The target is the protein YffB from Pseudomonadota.

Target sequence: MTQIFGIKNCDTIKKAKKWLDENQVEYTFHDYRVDGLDRNWLEKTESQLGWEKLLNQRGTTFRQLSDEQKHNLDRESAIELMLSAPAMIKRPVLIHNEQYFLGFKPADYEVIFNS

Starting binder sequence: MTIKEAMLEYVEKKDASALPFYKALEEGKPSKELFIKIYDEHDEFYEYLLDRNEPEIDYILKQ

In silico complex, binder last:
């Protein structure tokens, strides 16, 4: 079973979907803004990937945080930020056969799906 | 290099579809909303710009 998660209309999401379509992988896409973002799902995802990787610390929302907010980041505050601002979640999140992967590179997907 | 220069470089060398963002910057002041849209919809473009002038992007986003 293959699911990808992210924000619709993002170039990286479109590229990941194109790769999956061209490689005839059946998948579902979950848009955090349209389909919602469940706390339990996010906590499970964080346990697999780590909040430090999952939170996009290069993104626009993160850069708008105060220095104090950035310095006081931990697992709990990162989860709250991602719940309130799903764009802070790095994209895509790929769940394939209960394994969690983050980001899209064709070479990575080739390994994941052809191994 | 400036963000304006980096945008033009990206349009010319990487992806001409980014031209509307360069034009928006040229016609007005850089805005937080422009860069939020670039991050949300064109994350490779966002990363390209960030790599070329992170301080200018930080300044704009904190306005």

All structures here are computed rather than measured, as is every judgment that a substitution strengthens, weakens or preserves binding.

## Round 1: Position 35

Changing the binder's phenylalanine 35 to leucine is predicted to improve binding greatly. Both side chains, in helix 3, only graze the target's Thr60, so the contacts do not explain the gain. Leucine may fit better within the binder itself. This variant becomes the running best.

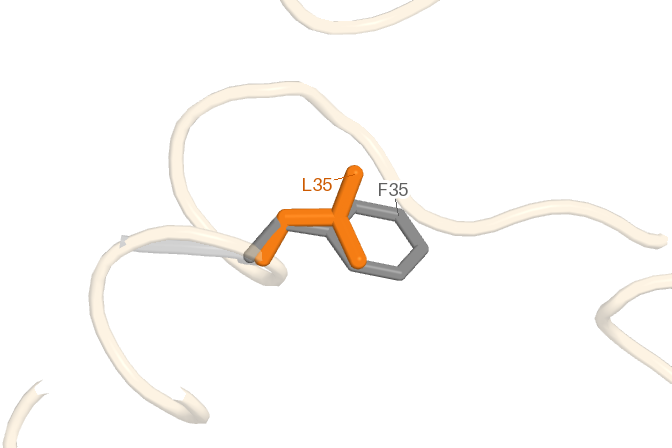
Phenylalanine 35 to leucine, with the old side chain in gray and the new in orange; target residues, blue in other close-ups, are too distant to appear. These views use one predicted model apiece and draw its polar contacts as dashes; only those that persist from model to model count as bonds in the text.

## Round 2: Positions 43 and 61

Together, aspartate 43 to glutamate and leucine 61 to glycine are strongly disfavored by the calculation. In the running best, Asp43 of helix 4 hydrogen-bonds to target Thr12, and Leu61 of helix 5 rests against target Thr60 and Arg63. The variant cannot be placed reliably on the target, and this round cannot divide the blame between the substitutions.

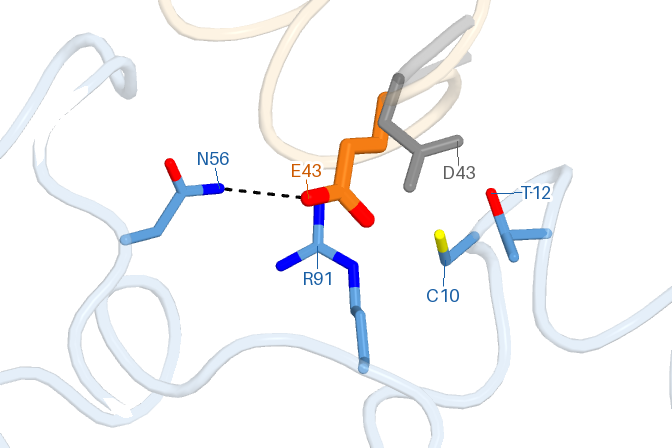
Aspartate 43 to glutamate, with target Cys10, Thr12, Asn56 and Arg91.

## Round 3: Position 41

With glutamate 41 changed to aspartate, the binder is predicted to bind more weakly. Its Glu41, at the end of helix 3, makes a backbone-to-backbone hydrogen bond with target Asp11, whereas aspartate only skims target Asn9, Cys10 and Asp11. Binder Asp43 gains contacts along the same stretch, but these apparently do not make up for the lost bond.

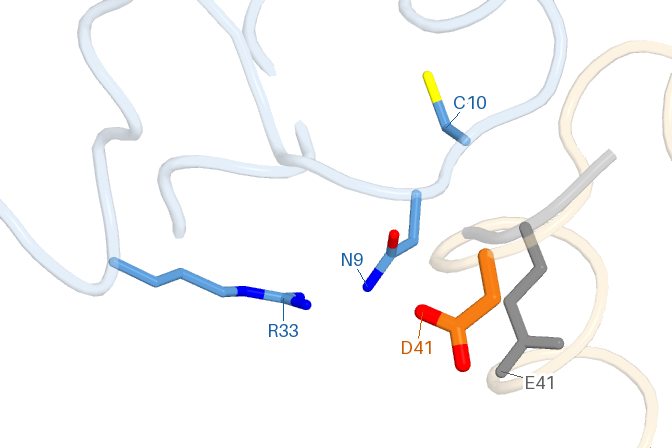
Glutamate 41 to aspartate, beside target Asn9, Cys10 and Arg33.

## Round 4: Position 39

The substitution of tyrosine 39 to histidine, in helix 3, is computed to be unfavorable. Tyrosine lies across target Asn56, Gly59, Thr60 and Ala87, hydrogen-bonding to Asn56 and the Ala87 backbone. Histidine bonds to Asn56 and Thr60 but loses Ala87, and the binder's Ile36 and Asp40 also give up contacts. The smaller ring probably cannot span this patch.

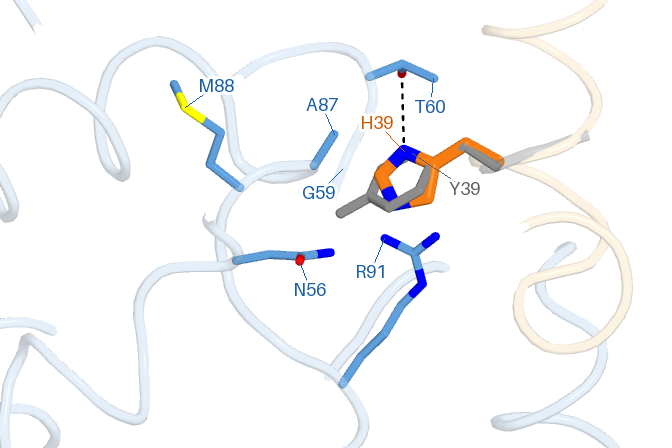
Tyrosine 39 to histidine, among target Asn56, Gly59, Thr60, Ala87 and Arg91.

## Round 5: Positions 42 and 46

A variant combining histidine 42 to asparagine with tyrosine 46 to asparagine is predicted to bind far worse. The binder's loop residue His42 hydrogen-bonds to target Asp11. Its Tyr46, in helix 4, covers target Arg58, Gly59 and Thr60 and bonds to Arg63 and the Arg58 backbone. The variant has no dependable modelled position; losing either ring, or both, could be responsible.

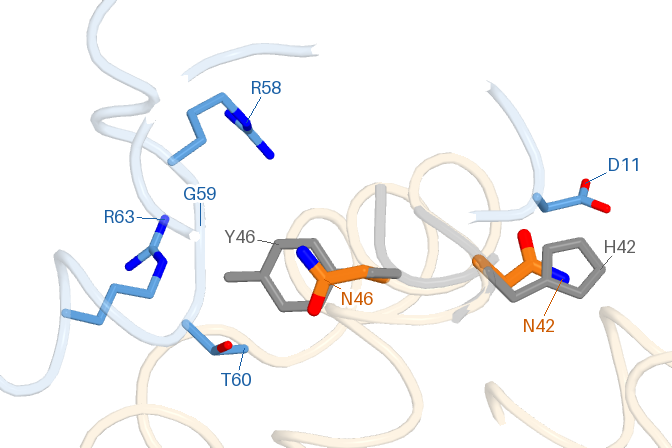
Histidine 42 and tyrosine 46 to asparagine, with target Asp11, Arg58, Gly59, Thr60 and Arg63.

## Round 6: Position 43

On its own, aspartate 43 to glutamate is predicted to impair binding. The longer side chain trades the hydrogen bond with target Thr12 for a salt bridge with target Arg91, while binder Tyr46 loses its bond to target Arg63. Since the charge is unchanged, reach seems to matter. The penalty is smaller than in round 2, suggesting that the binder's Gly61 added harm there.

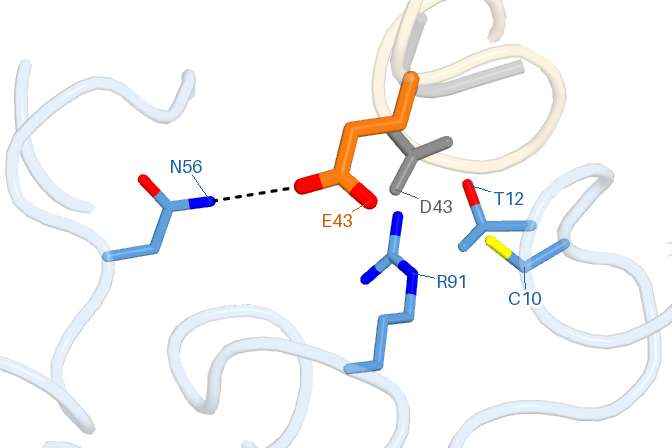
Aspartate 43 to glutamate, near target Thr12, Asn56 and Arg91.

## Round 7: Positions 40 and 41

Pairing aspartate 40 to phenylalanine with glutamate 41 to histidine leaves predicted binding about the same. In helix 3, Asp40 forms a salt bridge with target Arg33. Phenylalanine instead lies against target Cys10, Ala87 and Arg91 and takes over the backbone bond to Asp11 that binder position 41 gives up. Binder Asp43 gains a salt bridge to target Lys15, while binder Tyr39 loses contacts. Gains and losses may cancel, and the running best stays as it is.

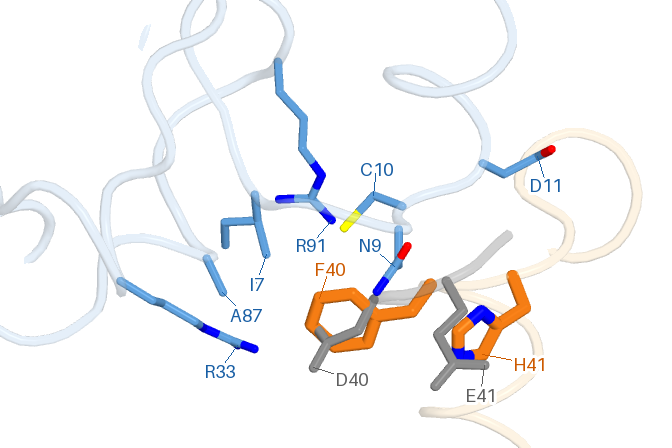
Aspartate 40 to phenylalanine and glutamate 41 to histidine, with target Cys10, Asp11, Arg33, Ala87 and Arg91.

## Round 8: Position 40

The calculation favors changing aspartate 40 to glutamate. The new residue keeps both the salt bridge to target Arg33 and the hydrogen bond from its backbone to target Arg91, and it now also touches target Ala87. An extra methylene group plausibly adds packing without sacrificing the charge pair. Glu40 joins Leu35 in the running best.

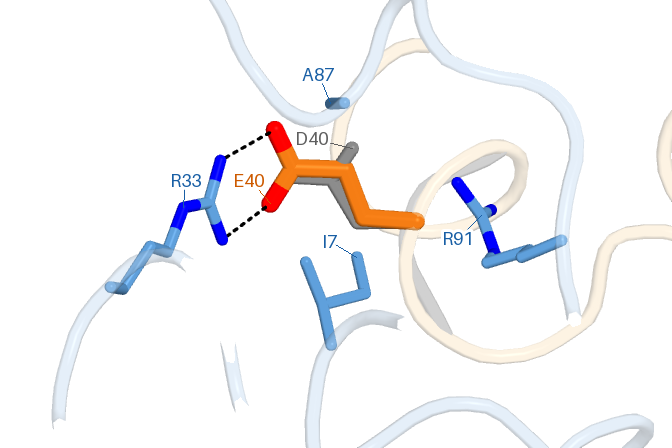
Aspartate 40 to glutamate, among target Ile7, Arg33, Ala87 and Arg91.

## Round 9: Position 42

Changing histidine 42 to methionine is computed to be highly unfavorable. Histidine leans on target Asp11 and hydrogen-bonds to it, while the variant yields no trustworthy arrangement of the complex. A likely reason is that the methionine side chain offers a carboxylate neither a hydrogen-bond donor nor a positive charge.

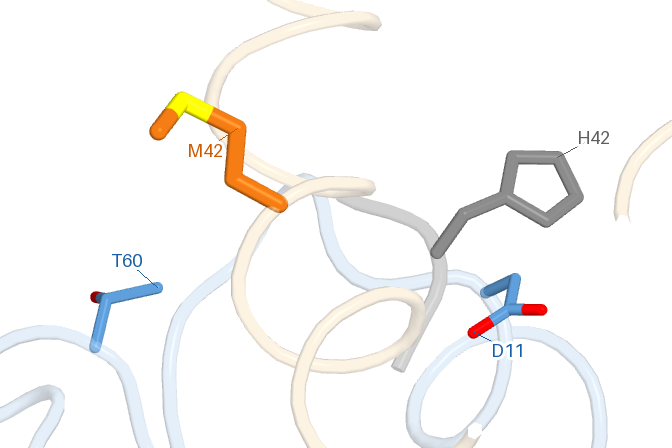
Histidine 42 to methionine, overlaid on the earlier design's pose, with target Asp11 and Thr60.

## Round 10: Positions 41 and 42

With glutamate 41 to glutamine and histidine 42 to lysine, the binder is predicted to bind more tightly. Its Gln41 preserves the backbone bond to target Asp11 and adds contact with target Asn9, while its Lys42 forms a salt bridge with that same aspartate. Both substitutions make the binder less negative beside an acidic residue, so either could contribute. Both are carried forward.

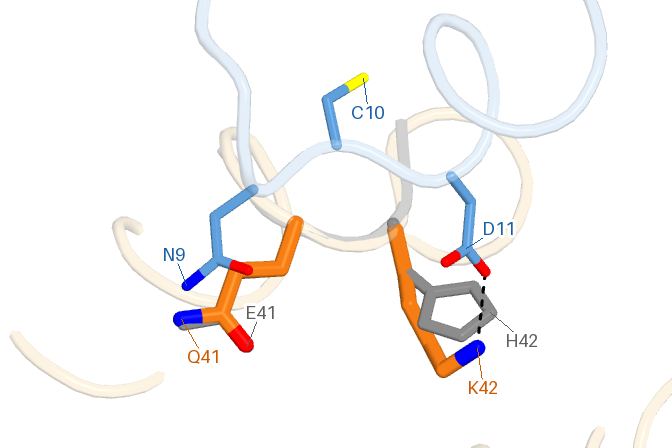
Glutamate 41 to glutamine and histidine 42 to lysine, beside target Asn9, Cys10 and Asp11.

## Round 11: Position 47

The substitution of glutamate 47 to tryptophan, in helix 4, is predicted to impair binding severely. Glutamate forms a salt bridge with target Arg58; tryptophan rests against target Asn56 and Arg58 but carries no charge. Aromatic bulk appears to be a poor replacement for the ion pair.

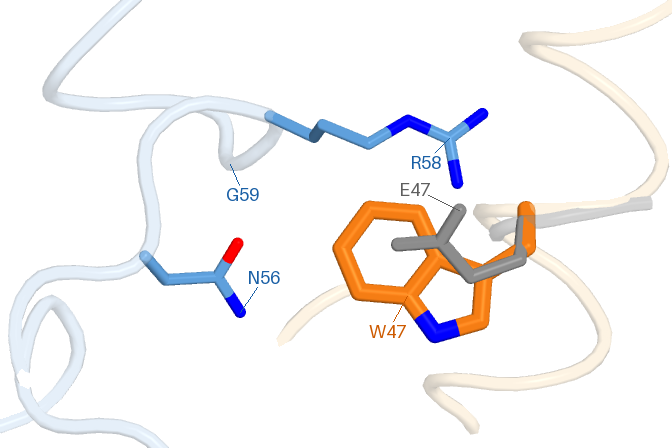
Glutamate 47 to tryptophan, with target Asn56, Arg58 and Gly59.

## Round 12: Position 36

Changing isoleucine 36 to tyrosine, in helix 3, is disfavored by the calculation. Tyrosine retains isoleucine's contact with target Thr60 and adds packing and a hydrogen bond with target Gln64. These contacts do not account for the outcome, but they show that a fuller interface need not be a more favorable one.

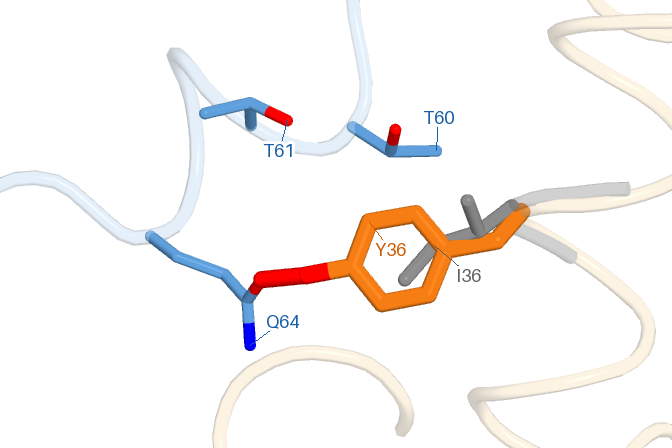
Isoleucine 36 to tyrosine, near target Thr60, Thr61 and Gln64.

## Round 13: Position 50

When leucine 50 is changed to glutamate, the binder is predicted to bind far more weakly. This helix 4 leucine sits against target Arg58 and Arg63, and with glutamate the binder's placement becomes uncertain. An acid might seem a natural partner for arginines, but their side chains also offer hydrocarbon stems and flat faces, which may call for a nonpolar neighbor here.

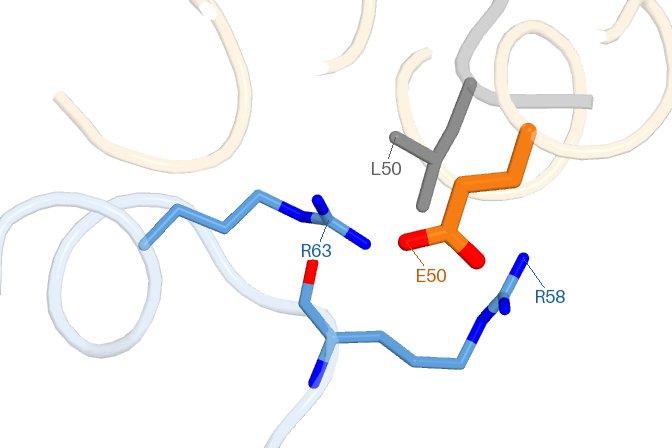
Leucine 50 to glutamate, superposed on the earlier design's pose, with target Arg58 and Arg63.

## Round 14: Positions 32 and 54

The combination of lysine 32 to phenylalanine and glutamate 54 to arginine is computed to be very unfavorable. In helix 3, phenylalanine settles against target Gln64, which lysine hardly reaches. In helix 5, arginine removes a salt bridge with target Arg63 and brings positive charge close to both it and target Arg58. Repulsion is the likelier cause, although neither substitution is tested alone.

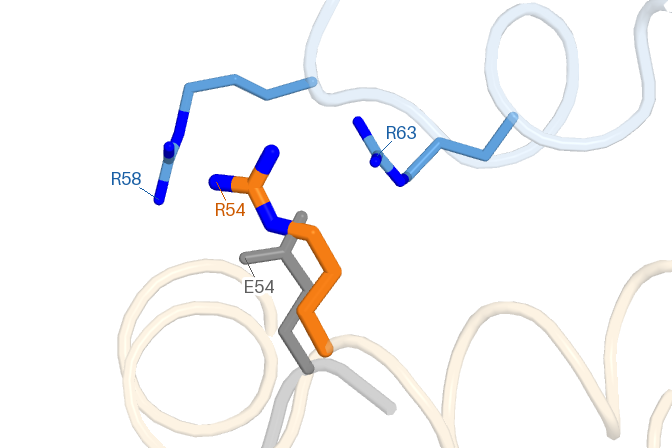
Glutamate 54 to arginine, with target Arg58 and Arg63.

## Round 15: Position 35

The calculation strongly disfavors changing leucine 35 to asparagine. Leucine makes only glancing contact with target Thr60, yet the variant gives no reliable model of the complex. Taken with round 1, this suggests that the position supports the binder's own hydrophobic packing, where leucine fits better than either bulky phenylalanine or a polar amide.

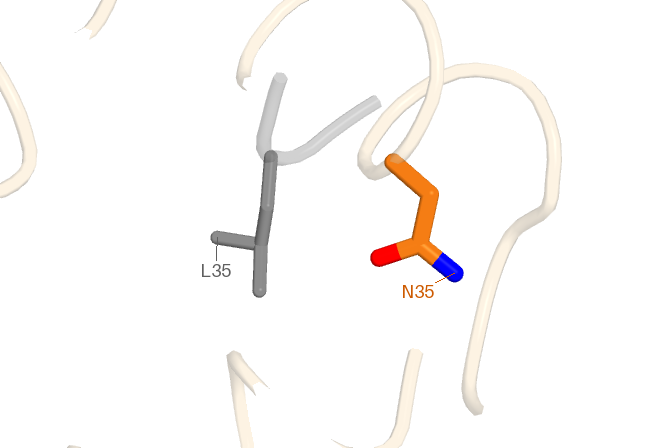
Leucine 35 to asparagine, with no target residue near enough to be shown.

## Round 16: Positions 39 and 62

A binder carrying tyrosine 39 to glutamine and lysine 62 to isoleucine is predicted to bind much worse. The first substitution removes the ring that spans target Asn56, Gly59, Thr60 and Ala87; the second removes a positive charge in helix 5 near target Lys70. The new contacts cannot be modelled with confidence. Round 4 makes the lost tyrosine the main suspect, though its effect is not isolated here.

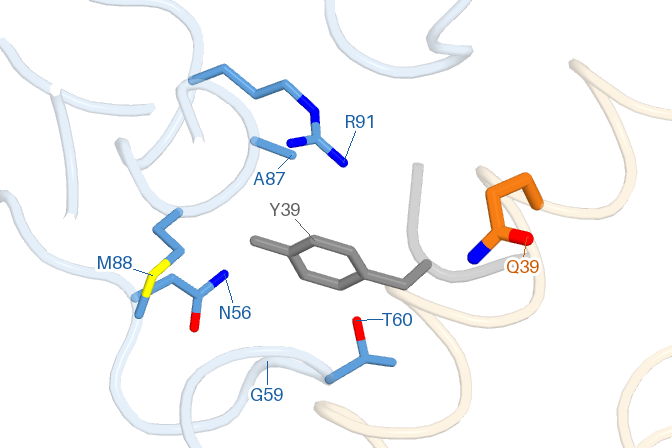
Tyrosine 39 to glutamine, overlaid on the earlier design's pose, with target Asn56, Gly59, Thr60, Ala87 and Arg91.

## Round 17: Position 42

Returning lysine 42 to histidine is predicted to impair binding. Histidine still touches target Asp11, but the salt bridge is gone. Because binder Gln41 stays in place, the comparison shows that lysine contributes in its own right, probably through its positive charge.

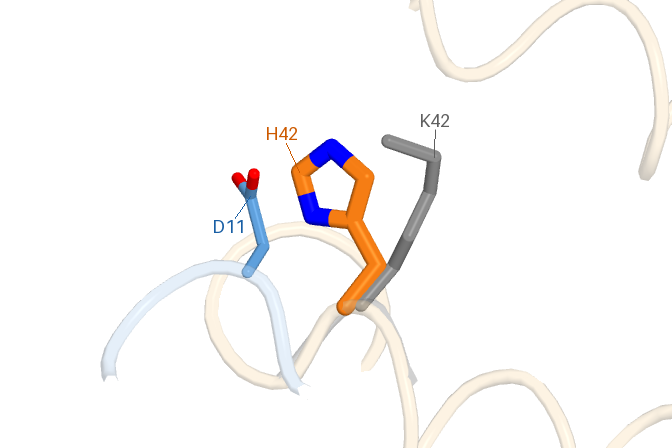
Lysine 42 to histidine, beside target Asp11.

## What the predictions favor

The best design overall is that of round 10, which is predicted to bind far better than the starting binder and has a confidently modelled interface. It carries phenylalanine 35 to leucine, aspartate 40 to glutamate, glutamate 41 to glutamine and histidine 42 to lysine.

Final binder sequence: MTIKEAMLEYVEKKDASALPFYKALEEGKPSKELLIKIYEQKDEFYEYLLDRNEPEIDYILKQ

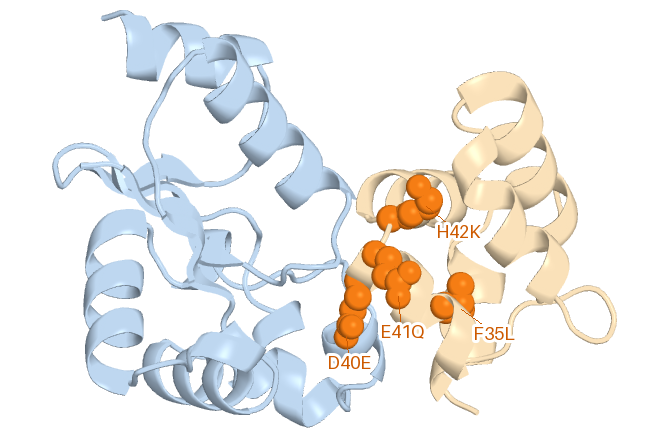
The whole final complex, with the target in pale blue, the binder in pale orange and the side chains that differ from the start as orange spheres.

The predictions favor a binder that covers the target's surface from Asn56 to Arg63 with aromatic and aliphatic side chains. Single substitutions support Ile36, Tyr39 and Leu50 in this role, while the evidence for Tyr46 and Leu61 comes from paired changes. Leucine is also preferred at binder position 35, probably for structural support.

Around this center, the calculation favors complementary charges. The binder's Glu40 pairs with target Arg33, its Glu47 with target Arg58, and its Glu54 with target Arg63; its Glu44, Asp51 and Asp58 form further salt bridges that remain untested. The target's acidic Asp11 is best met by lysine at binder position 42, next to a residue such as Gln41 that keeps the backbone hydrogen bond.

Length matters as well as charge: glutamate is favored over aspartate at binder positions 40 and 41, and the reverse holds at 43. The predictions argue against shrinking the interface tyrosines, placing polar residues at 35 or 50, placing a nonpolar one at 42, adding aromatic bulk at 36, or giving up the acids that face the target's Arg58 and Arg63.